# Binding the F50 strand of an NAD(P)H-binding protein

A phenylalanine sits on a short strand of the target, and next to it the strand's edge is open for a binder's own strand to pair with. Greasy helix surfaces flank it, and a few charged residues mark the rim. The target is the NAD(P)H-binding protein from Limosilactobacillus fermentum, or possibly one domain of it. All the structures and binding outcomes below are computed; none has been measured.

Target sequence: MASRPNGQVADRRGRNRLYRRLAGENLLQVDLNGAVKLMQAANLAGVKRFVMLSSAYSMDQAMWGKVKTLRDITDYNIARYFADKWLVDESGLDYTLVQAGILTEEPGTGKIELNPAQSDSNAIPDVAHTIVAALAEPATVKKVFIIKNGSTPIEEALKTC

Starting binder, a 93-residue minibinder: EDPKEEEKLFKKLLDELIEVLRERGYTIPDELVEIKKVRRKEKDDDDDEDDVVVEKLYFTVKSKGDGTPFIISMMSLRLLGNFHYDDDDDDDD

In silico complex, binder last:
């Protein structure tokens, strides 16, 4: 095929149709391999501290079969499973892996619950707060945890992860 | 699910993250906030929903003014649709 600027422009006609359907190839290239490439670049640059936002139950394959919503995104779960495993098992980084549930636009409360019996929702401001608080909290280094809207102040919760 | 809504939620998370970083004393030069988009090309179809351009956003930031670096990695908004606990957990076996 001849390479043309219009070919790229034609592809741009669908720019606002994102994240739906049939993203399996991009899951492998972005959600899995893109994450691993960033971890490798961190190592090459000597950057040790690495906080990654991931998805609740991405490393718990038994849950994928039990919940229809998780079953419906099995390919996404697979990509995240291996990205998360690579961070934990292979990267050698000072990682923190934060696994959030459904993100909502509700105002933040400054409070979460760690490793809940059942994941649910996270207010977006509290997710952001948790990620930044984790940077400053040594107890989160090399930890993986699920977060949920909850009743424990974020900084206190992170001391016990 | 509406891709514009998912992109809006991700941008809101990014904005909140930058705000919290600044509140906690981190310095974030604008040129160091990187948003990477991944474009998947399909055949040229007019307005076909199957012709998807996938955008994945993540960024790196440097640490506080002491210069100690760190990376925060965030992936696609698909995290937003992972959980619906309204299903019977035992249906599929």
């Amino acid at each position: 095929m001849a390479s043309r600027p219009n070919g790229q422009v034609a592809d741009r006609r669908g720019r606002n149709r994102l994240y739906r359907r049939l993203a399996g190839e991009n899951l492998l290239q972005v959600d899995l391999n893109g994450a691993v490439k960033l971890m490798q670049a961190a190592n090459l640059a000597g950057v040790k501290r690495f906080v990654m936002l991931s998805s609740a139950y991405s490393m718990d394959q038994a849950m994928w079969g039990k919940v229809k919503t998780l079953r419906d995104i099995t390919d996404y779960n697979i990509a995240r499973y291996f990205a998360d495993k690579w961070l934990v098992d292979e990267s050698g980084l000072d990682y923190t892996l934060v696994q959030a549930g459904i993100l909502t636009e509700e105002p933040g409360t400054g409070k979460i619950e760690l490793n809940p019996a059942q994941s649910d929702s996270n207010a977006i401001p509290d997710v952001a707060h948790t990620i930044v608080a984790a940077l400053a909290e040594p107890a989160t280094v090399k930890k993986v945890f699920i977060i949920k809207n909850g009743s424990t102040p974020i900084e206190e919760a992170l001391k016990t992860c | 699910e509406d891709p514009k809504e998912e992109e809006k939620l991700f941008k809101k998370l990014l904005d909140e993250l930058i705000e919290v970083l600044r509140e906690r004393g981190y310095t974030i030069p604008d040129e160091l906030v990187e948003i990477k988009k991944v474009r998947r090309k399909e055949k040229d179809d007019d307005d076909d929903e199957d012709d998807v351009v996938v955008e994945k956003l993540y960024f790196t930031v440097k640490s506080k003014g002491d210069g100690t670096p760190f990376i925060i990695s965030m992936m696609s908004l698909r995290l937003l649709g992972n959980f619906h606990y309204d299903d019977d957990d035992d249906d599929d076996d």

The phenylalanine is F50 of the target. In the starting model, binder strand 3 (residues 69 to 76) pairs with target residues R49, V51 and L53, and binder I71 and S73 lie against F50. Binder helix 1 covers a second surface, the target helix running from I124 through H129 to L135. Target E105 sits at one end of that surface and E155 near the other.

Each mutant below carries its changes on the parent sequence, the best design so far. It becomes the new parent sequence only if it is predicted to be better.

## K12->R, F70->T, L77->F

This mutant changes helix 1, strand 3 and the loop after it, and is predicted to be neutral, so the starting design remains the parent sequence. Binder K12 lies along target E105 and I124; R12 forms a salt bridge with E105 instead. T70 still meets target R49 and L135, as F70 did, and F77 finds target L103 where L77 had no lasting partner. Elsewhere, binder F83 and H84 lose their contacts with target L70 and T69. Arginine keeps lysine's positive charge, which probably helps position 12 tolerate the swap.

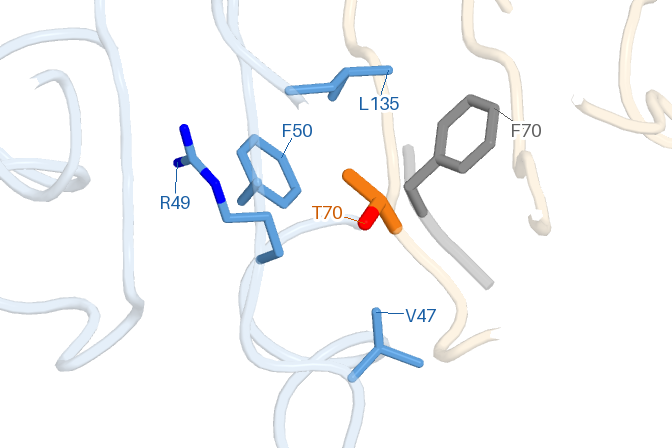
F70->T in the binder, old side chain gray and new one orange, with target V47, R49, F50 and L135 in blue. In every panel, a dashed line is a polar contact in that particular model; the text follows the consensus of the predictions, so the two can differ.

## D44->Y, E55->F, D89->E

With these three changes the mutant is again computed to be neutral, and the parent sequence stays. Binder D44 and D89 have no lasting partner on the target, and neither do Y44 and E89. Binder E55 only grazes target R15 and Y19, and F55 loses even that. The pose shifts enough for binder L79, F83 and H84 to let go of target Y76, L70 and T69. The small effect is perhaps what one expects from side chains that do little at the interface.

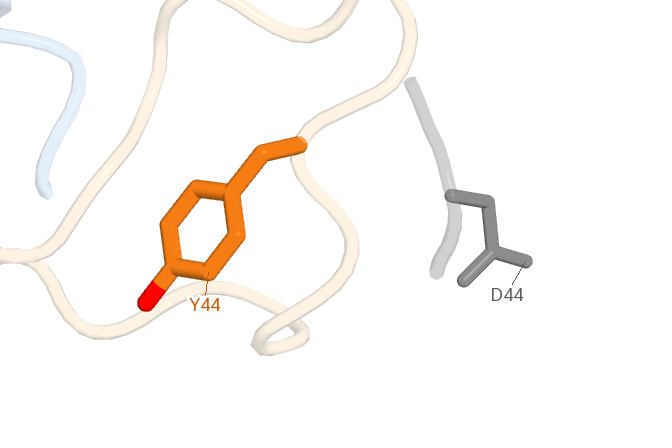
D44->Y in the binder, with the old binder laid onto the new pose and no target residue close enough to be drawn.

## V20->L, R40->I, L77->S

This mutant is more likely to bind, by the model, and becomes the new parent sequence. On helix 1, L20 rests against target H129 and V132, the same pair V20 used. In the loops, R40 has only passing contact with target L22, E25 and N26, while I40 settles on N26; S77 reaches target Y76, where L77 had no steady partner. Some contacts are lost: binder K12 with E105, Y26 with V132, and L79 with Y76. Leucine is larger than valine and may cover more of the greasy surface, but the three changes come together and none can be credited alone.

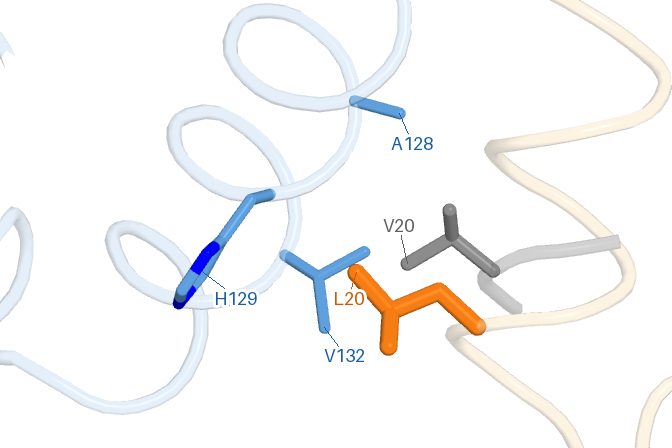
V20->L in the binder, with target A128, H129 and V132.

## K8->R, E55->A, P69->V

The mutant is a better predicted binder than its parent sequence, and all three changes are carried forward. R8 keeps the salt bridge that K8 makes with target E105, V69 keeps P69's contact with target V47, and position 55 has no steady partner before or after. The differences lie elsewhere. Binder V54 now meets target V30, Y58 meets L38, and the backbone of M75 hydrogen-bonds to R80. In exchange, V38 leaves V30, K56 gives up a salt bridge with D31, and S77 leaves Y76. The contacts don't show which change matters.

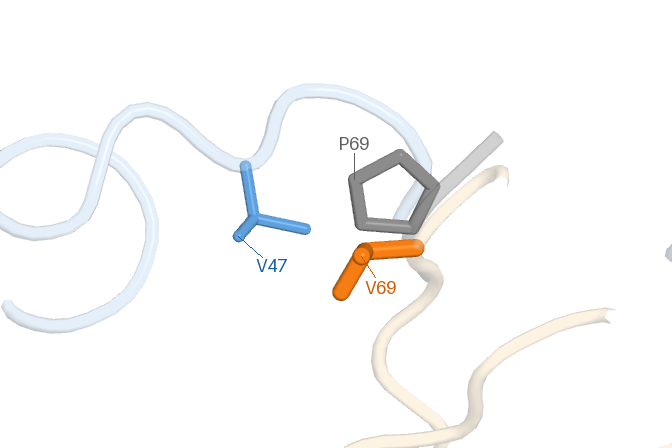
P69->V in the binder, with target V47.

## L17->T, E34->R, M75->N

Together these changes are predicted to be deleterious, and the parent sequence stays. On helix 1, L17 fills in against target A128 and I131, but T17 only skims A128 and V132. On strand 3, M75 lies against target V30, G34, A35 and L38; N75 loses all four and keeps only the backbone hydrogen bond to R80. Position 34 touches nothing lasting either way. Threonine and asparagine are more polar than the residues they replace, which probably suits these greasy surfaces poorly, though the two effects can't be separated.

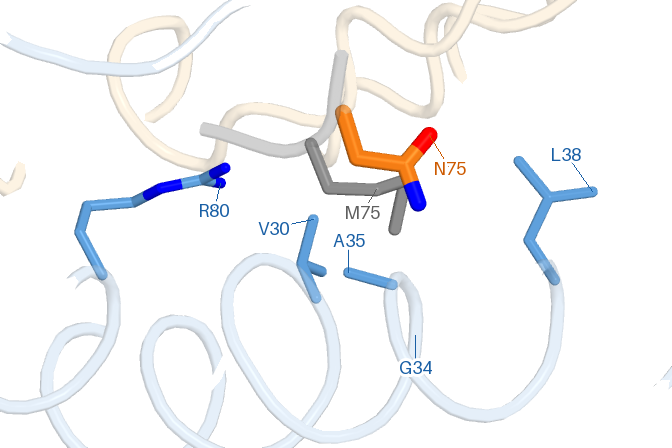
M75->N in the binder, with target V30, G34, A35, L38 and R80.

## L9->I, S73->D, M75->N

This mutant is a poorer predicted binder, so nothing is carried forward. I9 keeps target I124 but trades E105 for L103. D73 preserves the backbone pairing with target V51 and L53, and its side chain lies near L38, F50 and M52. N75 again leaves target V30, G34, A35 and L38, this time meeting M52 and R80, with a hydrogen bond to R80. A likely contributor is the polarity brought to a largely hydrophobic patch by aspartate and asparagine together.

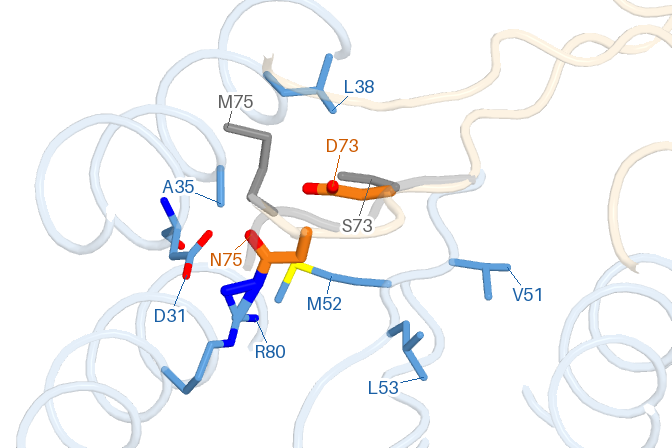
M75->N and S73->D in the binder, with target D31, A35, L38, V51, M52, L53 and R80.

## L13->D, I71->F, D91->W

The mutant is much less likely to bind, by the model, and the parent sequence stays. The prediction gives no trustworthy placement for it, so its new contacts can't be read. In the parent sequence, binder L13 sits on target I124, V127 and A128, I71 lies against A42, V47 and F50 while pairing with R49 and V51, and D91 forms a salt bridge with R71. A negative charge at position 13 would face a greasy surface, which is one plausible source of trouble among the three changes.

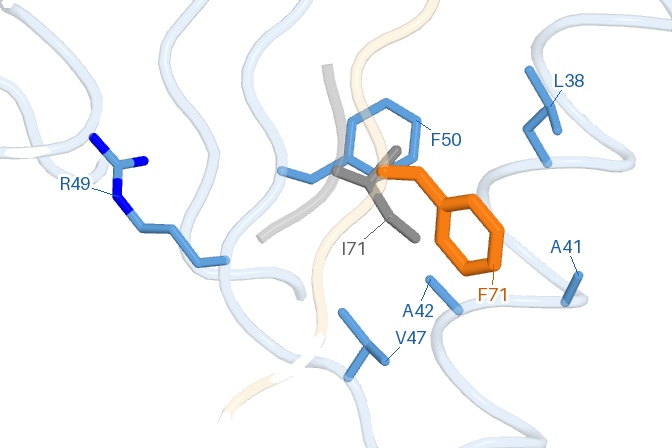
I71->F in the binder, with target L38, A41, A42, V47, R49 and F50.

## L9->F, K41->L, M75->F

Here the model expects little difference: the mutant is predicted to be neutral and isn't adopted. F9 keeps L9's contacts with target E105 and I124 and adds L103. F75 holds on to target V30 and G34 and to the backbone hydrogen bond with R80, but loses A35 and L38. Position 41 has no steady partner in either version. Both contacting positions stay hydrophobic, which may be why the larger rings are tolerated.

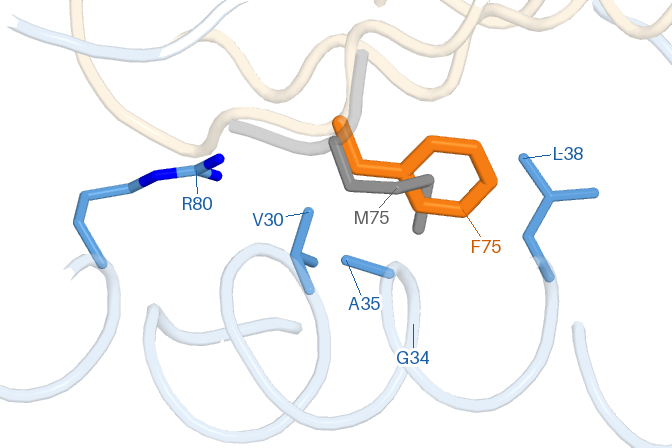
M75->F in the binder, with target V30, G34, A35, L38 and R80.

## E42->N, I71->L, L80->K

These changes are computed to be unfavorable as a set, and the parent sequence is kept. L71 reproduces every contact of I71: target A42, V47 and F50, plus the backbone pairing with R49 and V51. Position 42 has no lasting partner before or after. The visible loss is in the loop at position 80, where L80 rests on target L53 and S54 and K80 on nothing. Lysine's charge probably fits poorly beside L53, but the model doesn't test that change alone.

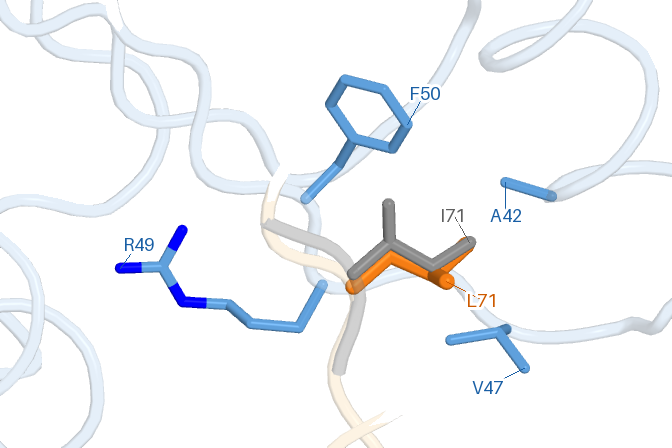
I71->L in the binder, with target A42, V47, R49 and F50.

## Y26->W, V61->I, D86->E

This mutant is a far poorer predicted binder, and the parent sequence stays. Binder Y26, in the loop after helix 1, lies against target V132 and L135, and W26 loses both. V61 has slight contact with L135, which I61 gives up, and binder I72 also leaves L135. Position 86 touches nothing in either version. Tryptophan is bulkier than tyrosine and may not fit in the same space, though V61->I could also contribute.

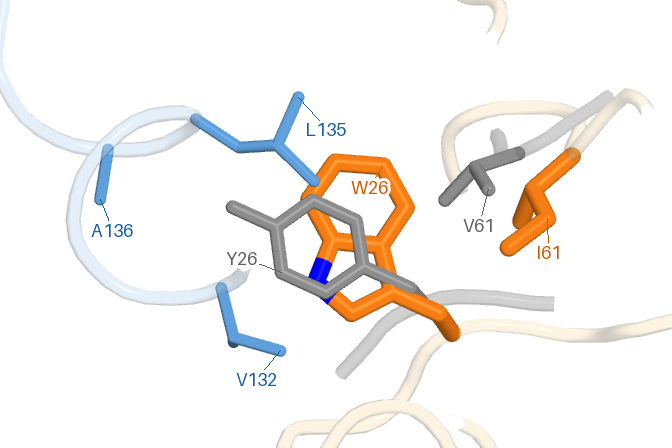
Y26->W and V61->I in the binder, with target V132, L135 and A136.

## L20->V, K36->L, K56->L

The combination is expected to hurt binding, and none of it is kept. V20, a return to the starting residue, still meets target V132 but no longer H129. L36 can't replace the salt bridge between binder K36 and target E25. L56 stays on target V30 as K56 did, while neighboring V54 comes away from it. The lost charge pair is a reasonable suspect, as is the smaller residue at position 20.

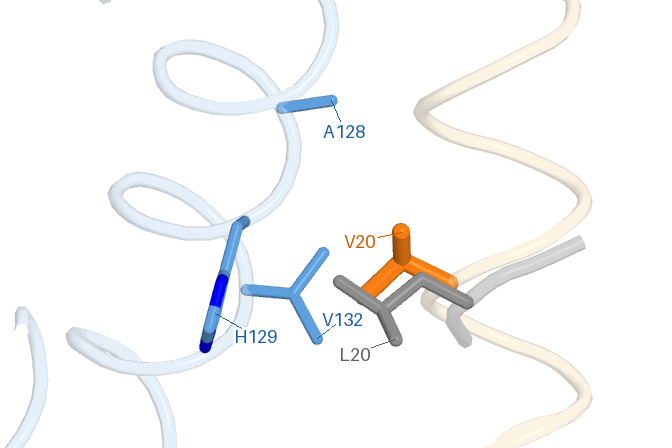
L20->V in the binder, with target A128, H129 and V132.

## R8->I, L21->F, V54->T

By the model this mutant is less likely to bind, and the parent sequence remains. I8 has no lasting partner, so the salt bridge from R8 to target E105 is gone. T54 likewise loses V54's contact with target V30. F21 does the opposite, keeping V132 and adding L135. Isoleucine carries no charge to answer E105, which probably costs something, but three changes share the result.

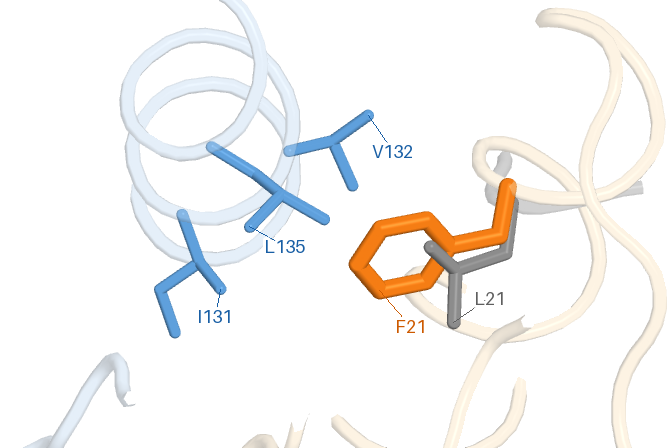
L21->F in the binder, with target I131, V132 and L135.

## L21->I, K56->E, M75->Q

Taken together, the changes are predicted to be deleterious, and the parent sequence stands. I21 has only faint contact with target V132, where L21 sits firmly. E56 keeps K56's contact with V30 and adds G34. Q75 touches target V30, D31 and A35 and hydrogen-bonds to R80, but gives up G34 and L38. Glutamine is more polar than methionine, and that may be part of the cost.

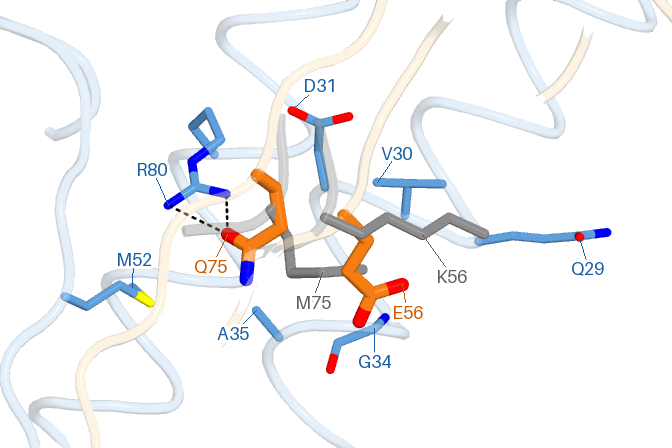
M75->Q and K56->E in the binder, with target Q29, V30, D31, G34, A35, M52 and R80.

## L57->N, Y58->F, L80->P

The model sees no real difference here; the mutant is neutral and the parent sequence is unchanged. F58 keeps Y58's place on target L38. P80 stays on target L53 and S54 and adds S55. N57 makes only slight contact with V30, where L57 made none that lasts, and binder V54 leaves V30. Phenylalanine keeps the aromatic ring and loses only the hydroxyl, so the ring is probably what counts beside L38.

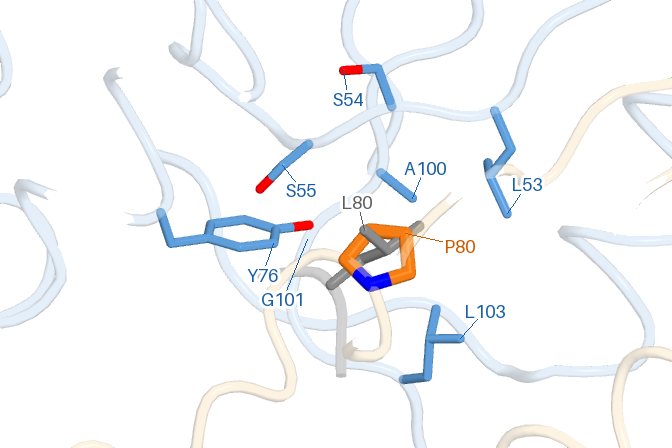
L80->P in the binder, with target L53, S54, S55, Y76, A100, G101 and L103.

## L17->F, E34->L, E42->K

This mutant is computed to be strongly unfavorable, and the parent sequence stays. Yet F17 keeps both of L17's partners, target A128 and I131, and adds V132. Positions 34 and 42 have no steady partner before or after. The contacts therefore don't explain the large drop, and it can't be assigned to any one change.

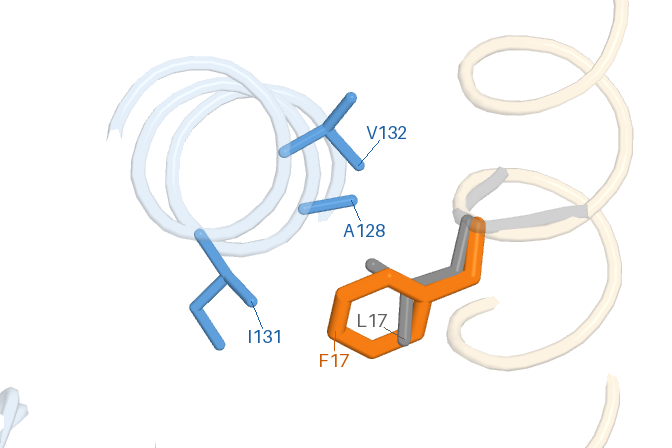
L17->F in the binder, with target A128, I131 and V132.

## L13->H, V69->Y, S76->Y

The predicted effect is again strongly deleterious, and nothing is adopted. H13 keeps target I124 but loses V127 and A128, and its helix neighbors L9 and K12 come away from I124. Y69 still meets target V47. Binder S76 has fleeting contact with target V30, D31, Y76 and R80, whereas the tyrosine that replaces it rests on L103. Histidine is more polar than leucine and probably suits this part of the target helix less well, though the two tyrosines may also contribute.

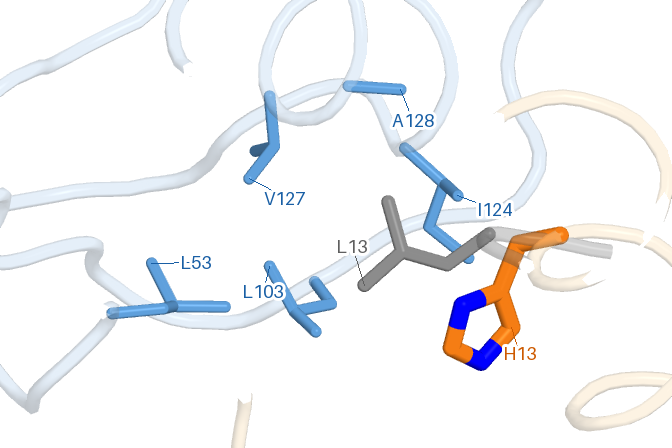
L13->H in the binder, with target L53, L103, I124, V127 and A128.

## L17->V, L20->A, V54->A

All three side chains get smaller, and the mutant is a poorer predicted binder; the parent sequence stays. V17 keeps target A128 but loses I131. A20 keeps V132 but loses H129. A54 no longer reaches V30. Less hydrophobic bulk probably means less buried surface, a reading that fits all three losses without ranking them.

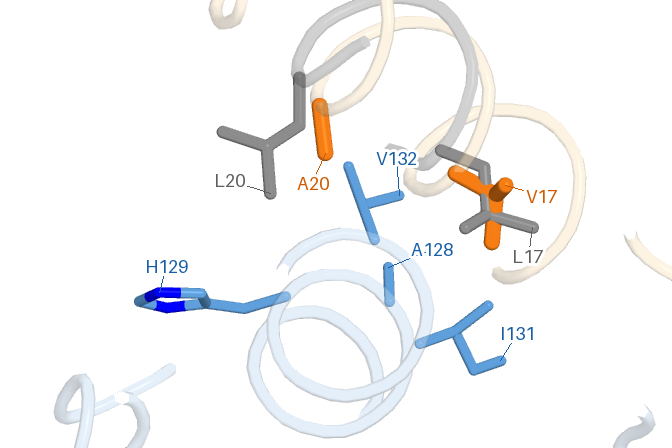
L17->V and L20->A in the binder, with target A128, H129, I131 and V132.

## E16->K, L21->F, G81->K

As a set, these changes are expected to hurt, and the parent sequence is kept. K16 holds E16's contact with target P125 and adds A128, F21 keeps V132 and adds L135, and binder K12 gains a salt bridge with E105. Only position 81 loses anything directly: G81 grazes target S55, A100, G101 and I102, and K81 has no steady contact there. The contacts on the whole look no poorer, so they don't account for the result.

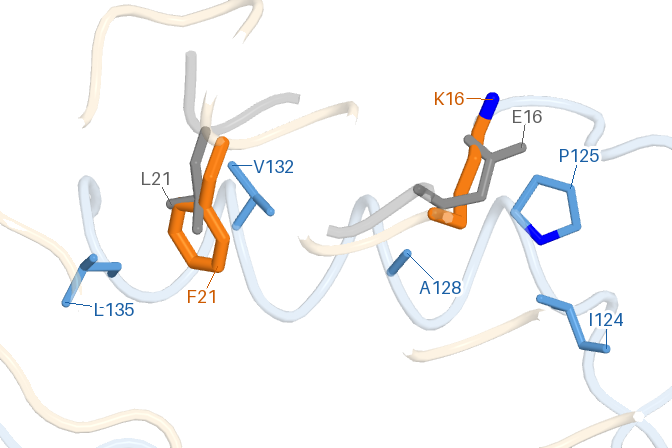
E16->K and L21->F in the binder, with target I124, P125, A128, V132 and L135.

## The best design

The best predicted binder is the mutant that added K8->R, E55->A and P69->V to V20->L, R40->I and L77->S. It is computed to be far better than the starting design, with a confidently modelled interface.

Final sequence: EDPKEEERLFKKLLDELIELLRERGYTIPDELVEIKKVRIKEKDDDDDEDDVVVAKLYFTVKSKGDGTVFIISMMSSRLLGNFHYDDDDDDDD

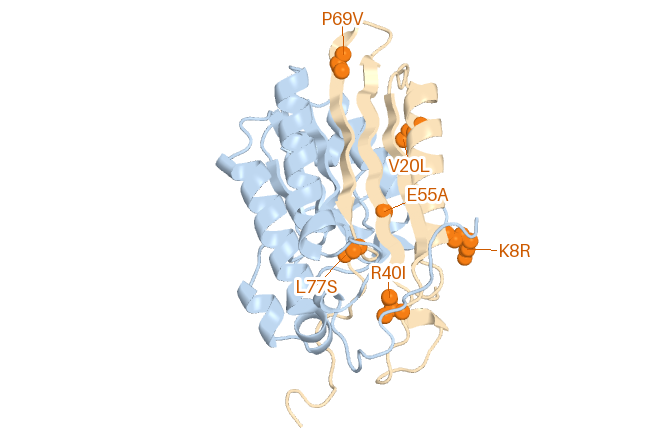
The whole final complex, target pale blue and binder pale orange, with the side chains that differ from the start as orange spheres.

## What this target wants from a binder

The predictions favor a helix with a continuous greasy face against target I124 to V132. Binder positions 13, 17, 20 and 21 carry it, and leucine is the best residue modelled at each. Polar replacements at 13 and 17, and smaller ones at 17 and 20, appear only in poorer mutants. Larger isn't reliably better: phenylalanine at 17 or 21 gains contacts, yet its mutants also do worse. Position 9 seems to accept phenylalanine.

The strand beside F50 wants a partner strand, with hydrophobic side chains at binder 69 and 71 and a small residue at 73. At 75, methionine or phenylalanine looks suitable, while asparagine and glutamine occur only in poorer mutants. Y26 is worth keeping against V132 and L135, and an aromatic ring at 58 suits L38. V54 is best left alone, and position 80 seems to accept leucine or proline better than lysine.

At the rim, charge should be matched: a positive residue at binder 8 for E105, and K36 for E25. R24, which bridges to E155 and hydrogen-bonds to H129, is never varied, and neither is E5, whose negative charge sits close to E105 and might be worth replacing. Because every mutant combines three changes, these remain preferences of the model rather than proven rules for single residues.